# Reshaping a Nanobody Interface, One Step at a Time

The target was a bacterial DNA-binding protein, possibly a single domain of it. The binder was a nanobody, a single-domain antibody that meets its target mainly through three loops, CDR1, CDR2 and CDR3. No laboratory measurements were used: every structure and every outcome described here was computed.

Target sequence: MSIPESVFTRLSAELPPVVARAAVPRLLGGLISAGTLANEDSAGTGPAGRFYLGKKAAYEREALVAWLRDRLSASKKAKPGRREAA

Starting binder sequence: QVQLAESGGGLVQAGGSLRLSCAASGRTLRSWGMGWFRQAPGKERDFVAGIIIELGLTYYADSVKGRFTITRDNYKNTLYLQMDSLKPEDTAVYYCKGTYGTDDDDDIADVWGQGTLVTVSS

Here is the predicted structure of the unmutated complex.
Amino acid sequence: MSIPESVFTRLSAELPPVVARAAVPRLLGGLISAGTLANEDSAGTGPAGRFYLGKKAAYEREALVAWLRDRLSASKKAKPGRREAA
Amino acid sequence: QVQLAESGGGLVQAGGSLRLSCAASGRTLRSWGMGWFRQAPGKERDFVAGIIIELGLTYYADSVKGRFTITRDNYKNTLYLQMDSLKPEDTAVYYCKGTYGTDDDDDIADVWGQGTLVTVSS
Repeated sequence: MSIPESVFTRLSAELPPVVARAAVPRLLGGLISAGTLANEDSAGTGPAGRFYLGKKAAYEREALVAWLRDRLSASKKAKPGRREAA
Repeated sequence: QVQLAESGGGLVQAGGSLRLSCAASGRTLRSWGMGWFRQAPGKERDFVAGIIIELGLTYYADSVKGRFTITRDNYKNTLYLQMDSLKPEDTAVYYCKGTYGTDDDDDIADVWGQGTLVTVSS
């Protein structure tokens, strides 16, 4: 839920430039599942600029991190972000 | 299925130190992330420190940065939290969390310990 801003800076520096959806859980330490990303993409609320390498969905690192920051930032203004812990 | 058990809590004076341990038992799954959370009476469970295992990335809540250190023993699957310069506001039940991959690429499993009490007296 509330993750320090420095994590997003570190992810921007350390993630590969292109991230396959299937690799997201491993590379993000389980903060987001591949299923969550697929659902958000289907709903139109996923990371911007999703593209495909063959049949595999992928994201540019910067778009993925920006999307993740919106969902998990400790400084984010979202009111009900505590529900995941339950 | 994995079970997590915290230990090392207790009563300590302000300025003191404690080291918490979190041991995994049961079937060992590949861990993708682990962390520590705490809950003071009447408050929500707050993030303390975490580790993204693949990247070797450790991160901390601002309130503990510079005082607490998270480490992991890869051989023992044990997570540690070294707590230095403790303050009365660090008083809480501390919980270990592990996030594990399942056989399904879409699934993760979060596992929580039952908690260990840390009391810091002034």

Residues were numbered sequentially along each chain, not by an antibody scheme. In the modelled complex, the nanobody sat across target helices and the loop joining them. From CDR1, Trp32 covered target Pro25, Arg26 and Gly29. From CDR2, Ile52 rested on target Leu28 and Gly29, Glu54 formed a salt bridge with target Arg26, Leu57 lay against target Arg10, and Tyr59 met target Val7. From CDR3, Thr99 touched target Gly30, while Ile108 contacted target Pro25, Gly30 and Ser33.

Each step placed one or more substitutions on the template, meaning the best design so far. A variant became the new template only if it was predicted to be better.

## Step 1: T99S + D106Y

Both substitutions were in CDR3. Thr99 packed against target Gly30, and Asp106 made only light contact with target Ser33, Ala34 and Gly35.

The pair outperformed the starting design in silico, so both changes entered the template. Tyr106 now packed on target Ala34 and Gly35, and its backbone hydrogen-bonded with that of Ala34. Ser99 kept only a light touch on target Gly29 and Gly30. A plausible reason is that an aromatic ring covered this small, uncharged surface better than a charged Asp, though the two changes were not separated.

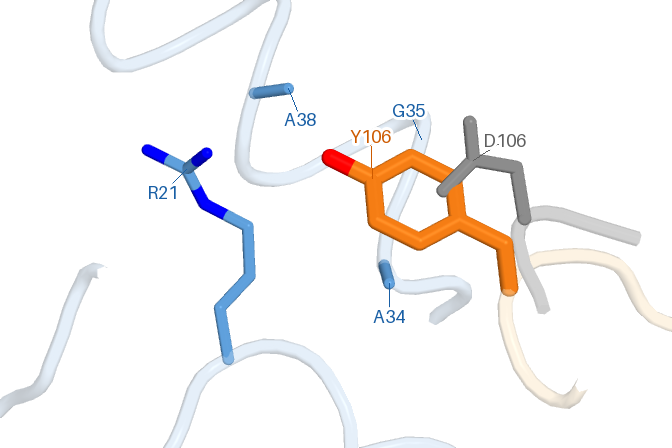
D106Y beside target Ala34 and Gly35, with the old side chain in gray, the new one in orange and the target's residues in blue. Each close-up shows one of several predicted models, with close polar atoms joined by dashes; the discussion ignores those that don't recur across predictions.

## Step 2: G33S + I52F

Gly33, in CDR1, lay lightly against target Gly29. Ile52, in CDR2, packed on target Leu28 and Gly29.

Predicted binding was weaker, and the template stayed as it was. Yet the new contacts were broader: the Ser33 side chain hydrogen-bonded to the backbone of target Gly29, and Phe52 spread over target Val7, Leu11, Leu28, Gly29 and Leu31. Binder Tyr59 lost its contact with target Ile3. The added contacts do not explain the result; the extra bulk may have carried a cost that a contact list does not show.

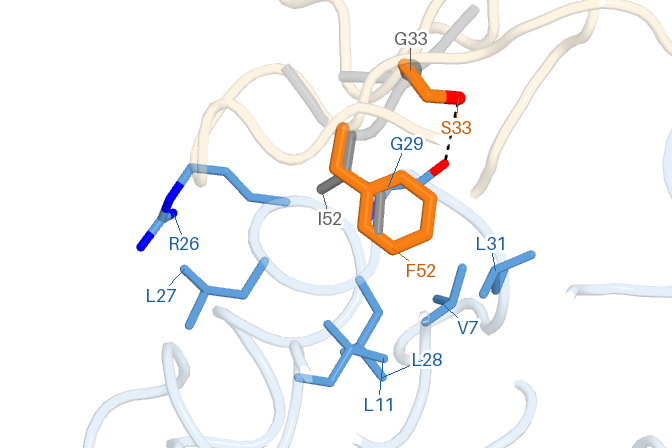
I52F and G33S near target Leu11, Leu28, Gly29 and Leu31.

## Step 3: L57P + S99T + Y106L

Leu57 in CDR2 packed on target Arg10. In CDR3, Ser99 brushed target Gly29 and Gly30, while Tyr106 held target Ala34 and Gly35 and shared a backbone hydrogen bond with Ala34.

This combination underperformed the template in silico by a wide margin and was set aside. The model gave no dependable placement for the variant, so its new contacts cannot be read. Proline restricts the backbone, which may have disturbed CDR2, but the loss of the Tyr106 ring could equally have mattered.

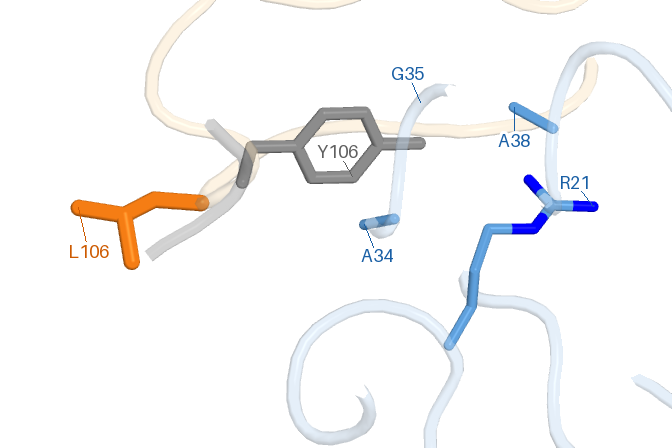
Y106L near target Ala34 and Gly35.

## Step 4: G33L + L55I

Gly33 touched target Gly29 lightly. Leu55, in CDR2, had loose contact with target Leu11, Glu14, Leu15 and Leu27.

The pair was computed to be strongly unfavorable, and the template was kept. Again the binding arrangement was too uncertain to interpret residue by residue. Leucine is far larger than glycine, so crowding at position 33 is one possible cause, but the step did not isolate it from the change at 55.

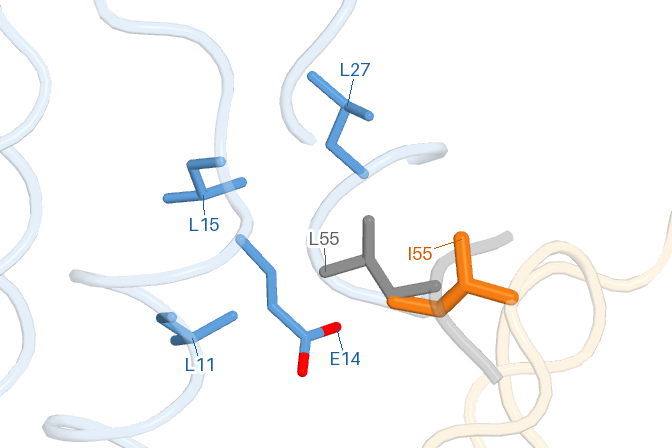
L55I laid onto the earlier design's pose, near target Leu11, Glu14, Leu15 and Leu27.

## Step 5: G33D + E54L + L55M

Gly33 again began with its light touch on target Gly29, and Leu55 with its loose contacts around target Leu11, Glu14, Leu15 and Leu27. Glu54 packed on target Arg26 and formed a salt bridge with it.

Predicted binding was much weaker, so none of the three was carried forward. No reliable pose emerged from which to name new contacts. Leu54 carries no charge and could not have paired with Arg26 as Glu54 did, a likely contributor, although three changes arrived together.

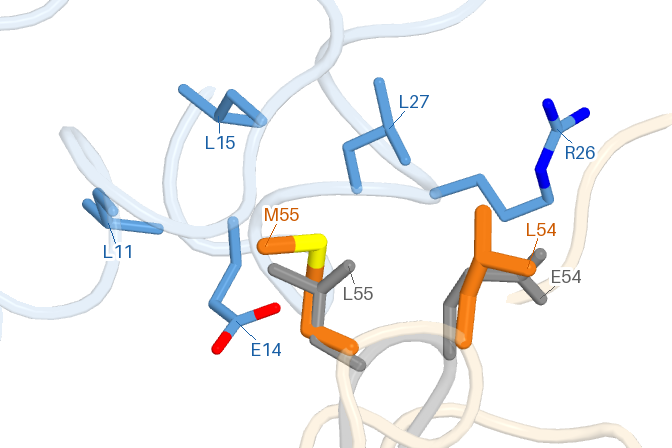
L55M and E54L near target Leu11, Glu14, Leu15, Arg26 and Leu27.

## Step 6: S31A + W32Y + I52L

In CDR1, Ser31 had no steady contact with the target, while Trp32 packed on target Pro25, Arg26 and Gly29. In CDR2, Ile52 packed on target Leu28 and Gly29.

The trio was computed to be favorable, and all three substitutions joined the template. Tyr32 held the same target residues as Trp32 had, Ala31 remained without steady contact, and Leu52 reached target Leu28 and Leu31. Binder Glu54 also gained contact with target Leu27. Leucine's different branching may have suited the greasy patch around Leu28 and Leu31, but the individual contributions were not resolved.

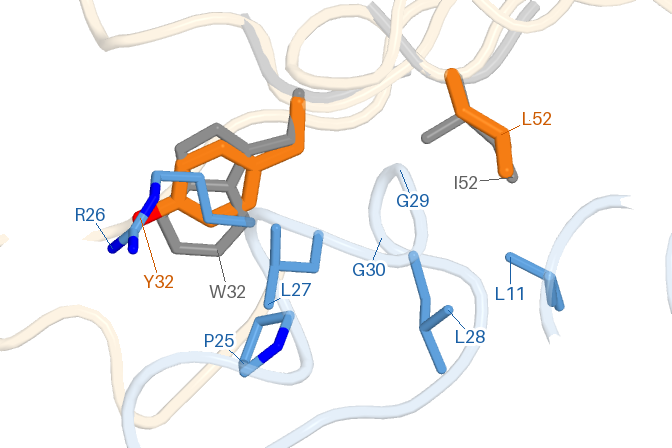
I52L and W32Y near target Pro25, Arg26, Leu28 and Gly29.

## Step 7: L52M + L57V

Both positions belong to CDR2. Leu52 packed on target Leu28 and Leu31, and Leu57 on target Arg10.

The variant was computed to be on par with the template, which therefore stayed in place. Met52 shifted its contacts to target Leu11, Leu28 and Gly29, while Val57 still packed on Arg10. Binder Leu55 gained contact with target Glu14. All the exchanged side chains were hydrophobic, which may be why so little changed, though opposing effects could also have cancelled.

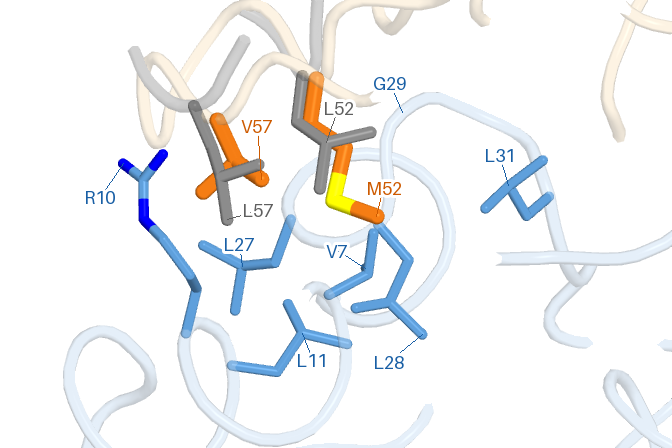
L52M and L57V near target Arg10, Leu11, Leu28 and Leu31.

## Step 8: Y32F + Y59I + Y106F

Tyr32 packed on target Pro25, Arg26 and Gly29. Tyr59 met target Pro4 and Val7. Tyr106 lay on target Ala34 and Gly35, with a backbone hydrogen bond to Gly35.

The triple substitution underperformed in silico, and the template kept its three tyrosines. Phe32 retained its predecessor's contacts, but Ile59 kept only Val7 and Phe106 only Ala34. The whole binder also shifted, which blurs any assignment. Replacing the Tyr59 ring with a smaller side chain may have cost coverage of Pro4.

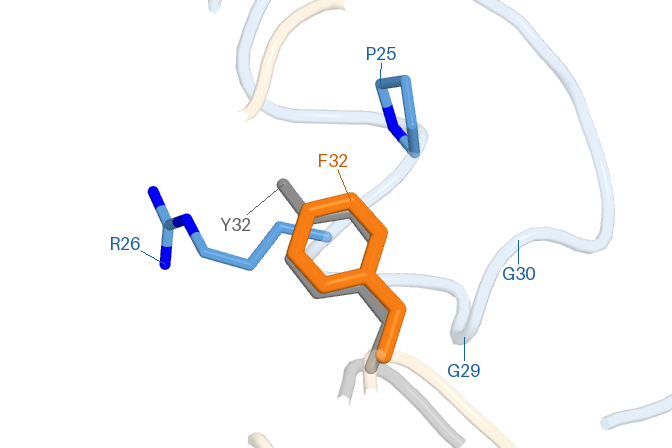
Y32F near target Pro25, Arg26 and Gly29.

## Step 9: L57I

This step changed CDR2 alone. Leu57 packed on target Arg10.

Predicted binding was stronger, and Ile57 entered the template. It packed on both Arg10 and Leu11 of the target, while neighboring binder Leu55 gained contact with target Leu15. Because leucine and isoleucine contain the same atoms, the likely reason is a difference in shape rather than added greasiness. With no other change present, the gain belongs to this substitution.

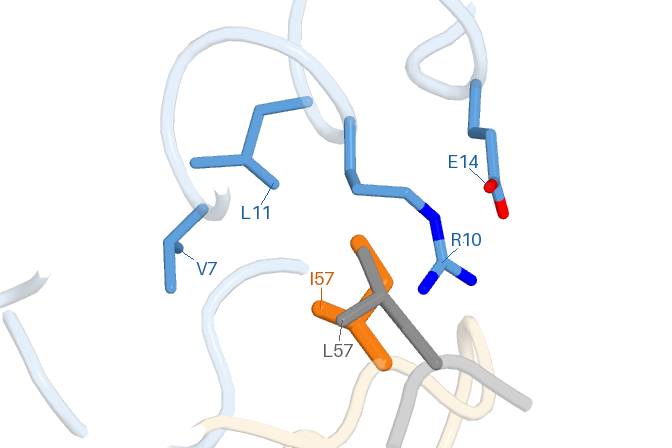
L57I near target Arg10 and Leu11.

## Step 10: G98R + D105N + I108K

All three substitutions were in CDR3. Gly98 had no steady target contact, Asp105 lightly touched target Ala22 and Pro25, and Ile108 packed on target Pro25, Gly30 and Ser33.

The combination was computed to be highly unfavorable, leaving the template unchanged. The Lys108 side chain hydrogen-bonded to the backbone of target Gly30 but gave up Pro25 and Ser33. Arg98 and Asn105 made no steady contact. Elsewhere, binder Gly33 lost its backbone hydrogen bond with target Gly29, and binder Arg30 left target Arg26. Together the changes made the binder more positive near a target surface that includes Arg26, a likely handicap.

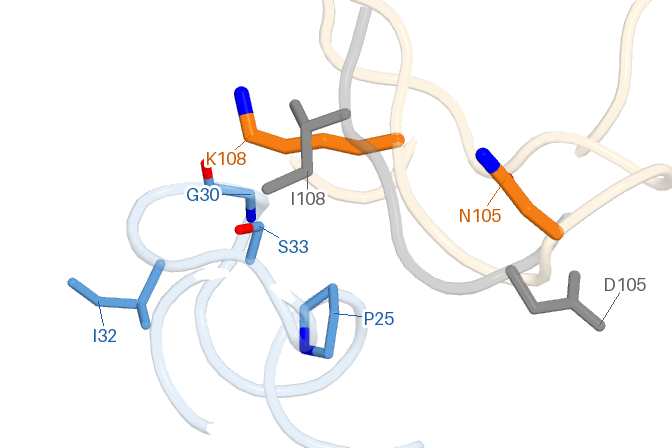
I108K and D105N near target Pro25, Gly30 and Ser33.

## Step 11: G33A + Y59M + G98D

Gly33 shared a backbone hydrogen bond with target Gly29. Tyr59 packed on target Ile3, Pro4 and Val7, and Gly98 had no steady target contact.

Predicted binding fell far below that of the template, which was retained. Ala33 packed on Gly29 without the hydrogen bond, Met59 kept only Val7, and Asp98 still reached nothing on the target. Contacts also disappeared between binder Phe37 and target Met1, Leu52 and target Leu28, and Ile108 and target Pro25. Even the small methyl group of Ala33 may have hindered close approach, but the step could not single it out.

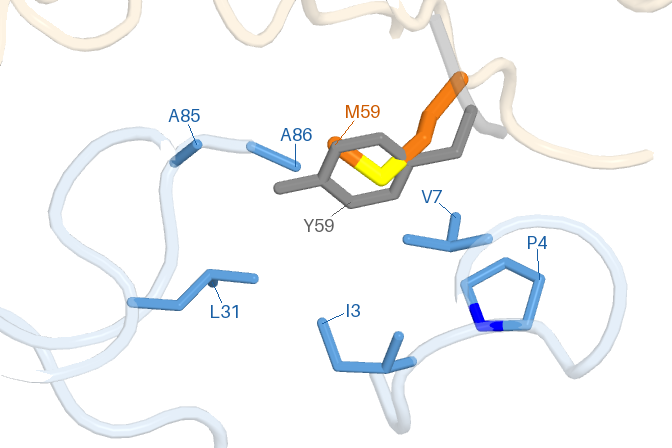
Y59M near target Ile3, Pro4 and Val7.

## Step 12: L52I + D105G

Leu52 packed on target Leu28, Gly29 and Leu31. Asp105 lightly touched target Ala22 and Pro25.

The pair underperformed the template in silico and was not adopted. Ile52 exchanged Leu31 for Leu11, while Gly105 gained a backbone hydrogen bond with target Ala34. Binder Tyr32 and Ser99 each gained target Gly30, but binder Phe47 lost Met1 and Leu55 lost Leu15. Ile57 traded target Leu11 for Glu14. With gains and losses so mixed, the contacts do not settle the cause.

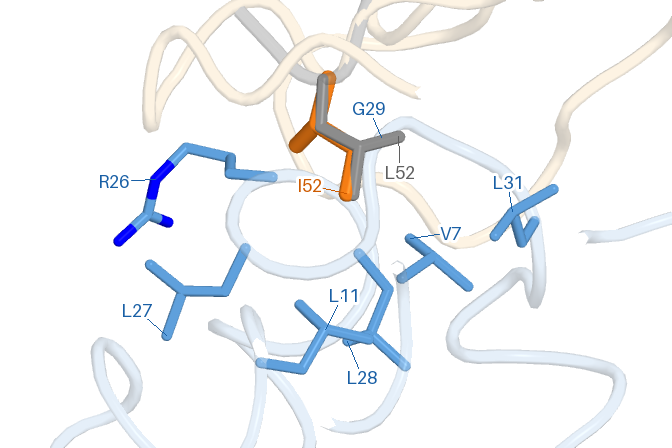
L52I near target Leu11, Leu28, Gly29 and Leu31.

## Step 13: E54T + L55Y

Glu54 packed on target Arg26 and Leu27 and held its salt bridge with Arg26. Leu55 packed on target Leu15 and Leu27.

Predicted binding was much weaker, and the template remained. Thr54 had no steady target contact. Tyr55 moved to target Leu11 and Glu14, with a backbone hydrogen bond to Arg10. The pose shifted, and binder Arg30 and Tyr32 lost contacts with target Arg26 and Pro25, respectively. Losing the only negative charge paired with Arg26 probably hurt, though Tyr55 may have contributed.

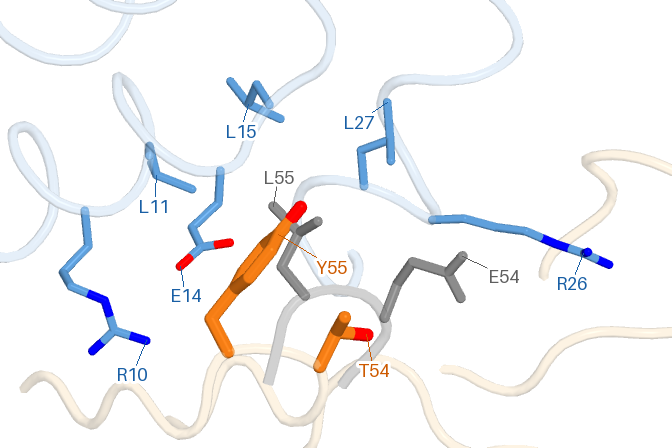
L55Y and E54T near target Leu11, Glu14, Leu15, Arg26 and Leu27.

## Step 14: T58E + Y59M + K97I

Thr58 in CDR2 and Lys97 at the start of CDR3 had no steady target contact. Tyr59 packed on target Ile3, Pro4 and Val7.

The trio was computed to be unfavorable, so the template carried on unchanged. Glu58 came only lightly against target Val7, Met59 kept Ile3 and Val7 but lost Pro4, and Ile97 remained out of contact. A charged Glu beside a hydrophobic Val is a poor match and may have contributed, but the effects were not separated.

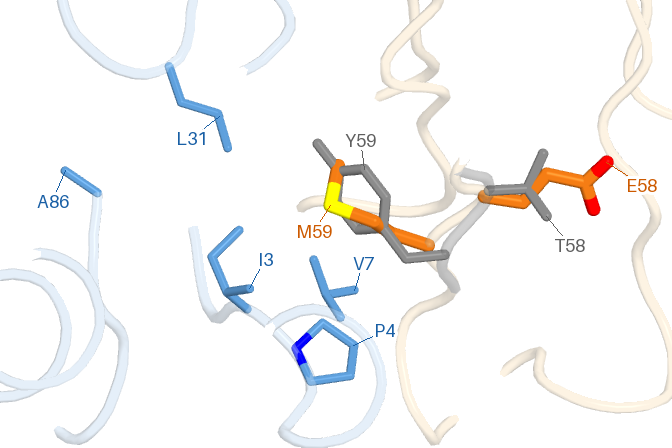
Y59M and T58E near target Ile3, Pro4 and Val7.

## Step 15: L55I

Here Leu55 changed alone. It packed on target Leu15 and Leu27.

The variant underperformed in silico, and Leu55 stayed in the template. Ile55 made only loose contact with target Arg10, Leu11, Glu14 and Leu27, and no longer reached Leu15. Binder Ile57 gained target Val7, while binder Phe37 lost Met1. Since the two side chains are equally greasy in broad terms, the different branching probably filled this site less well.

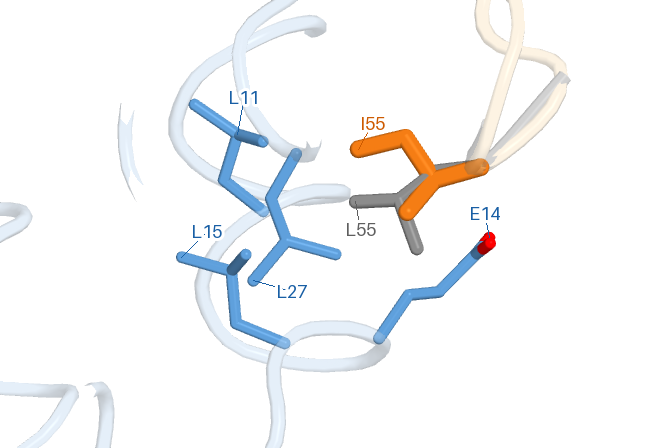
L55I near target Leu11, Glu14, Leu15 and Leu27.

## Step 16: L52Y

Again a single position changed. Leu52 packed on target Leu28, Gly29 and Leu31.

Predicted binding was far weaker, and the template kept Leu52. Tyr52 touched target Val7, Leu11, Leu28, Gly29 and Ala86, but lost Leu31. Binder Tyr32 gained target Gly30, and binder Phe37 lost Met1. The broader contact does not explain the drop; a larger, more polar side chain may simply have fitted this greasy site poorly.

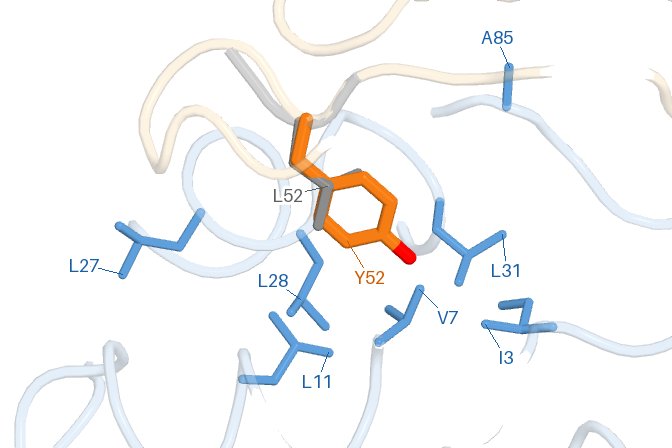
L52Y near target Val7, Leu11, Leu28 and Leu31.

## The final design

The overall best was the template set at step 9, carrying S31A, W32Y, I52L, L57I, T99S and D106Y. It was computed to outperform the starting design by a large margin, with a confidently modelled interface.

Final binder sequence: QVQLAESGGGLVQAGGSLRLSCAASGRTLRAYGMGWFRQAPGKERDFVAGILIELGITYYADSVKGRFTITRDNYKNTLYLQMDSLKPEDTAVYYCKGSYGTDDDYDIADVWGQGTLVTVSS

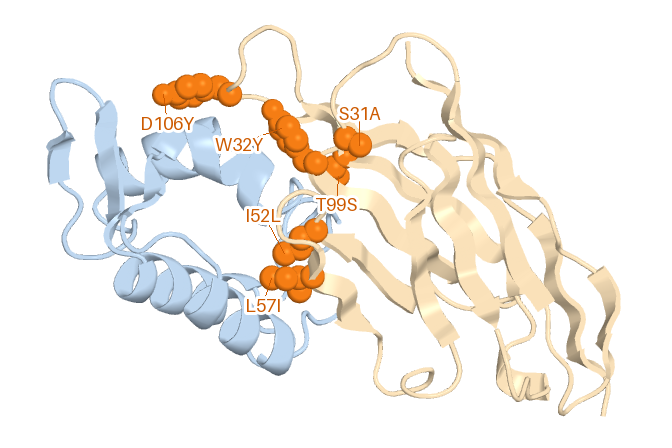
The whole final complex, with the target in pale blue, the binder in pale orange and the side chains that differ from the start as orange spheres.

## What this target wants from a binder

The predictions favor a snug hydrophobic center in CDR2. Position 52 suits a mid-sized, greasy Leu: Tyr alone was strongly unfavorable, Phe and Ile appeared in weaker combinations, and Met was tolerated alongside L57V. Position 55 also favors Leu, since Ile alone was worse, while Met and Tyr occurred only in poor combinations. At 57, Ile outperformed Leu directly.

Around that center, target Arg26 calls for a negative partner. Glu54 fills that role, and both combinations that removed it fared much worse, though each also changed Leu55. Tyr32 covers Pro25, Arg26 and Gly29, Tyr59 reaches Ile3, Pro4 and Val7, and Tyr106 lies on Ala34 and Gly35. Keeping these aromatic rings is the safer choice, with the caveat that their replacements were never tested alone.

Gly33 is best left small: Ser, Leu, Asp and Ala all appeared in weaker variants, again with other changes. Ile108 offers a hydrophobic contact with Pro25, Gly30 and Ser33, and the combination that put Lys there did badly. The predictions therefore advise against added positive charge near Arg26, bulk at position 33 or 52, and the loss of Glu54. They say little about positions 31 and 99, whose changes were never isolated.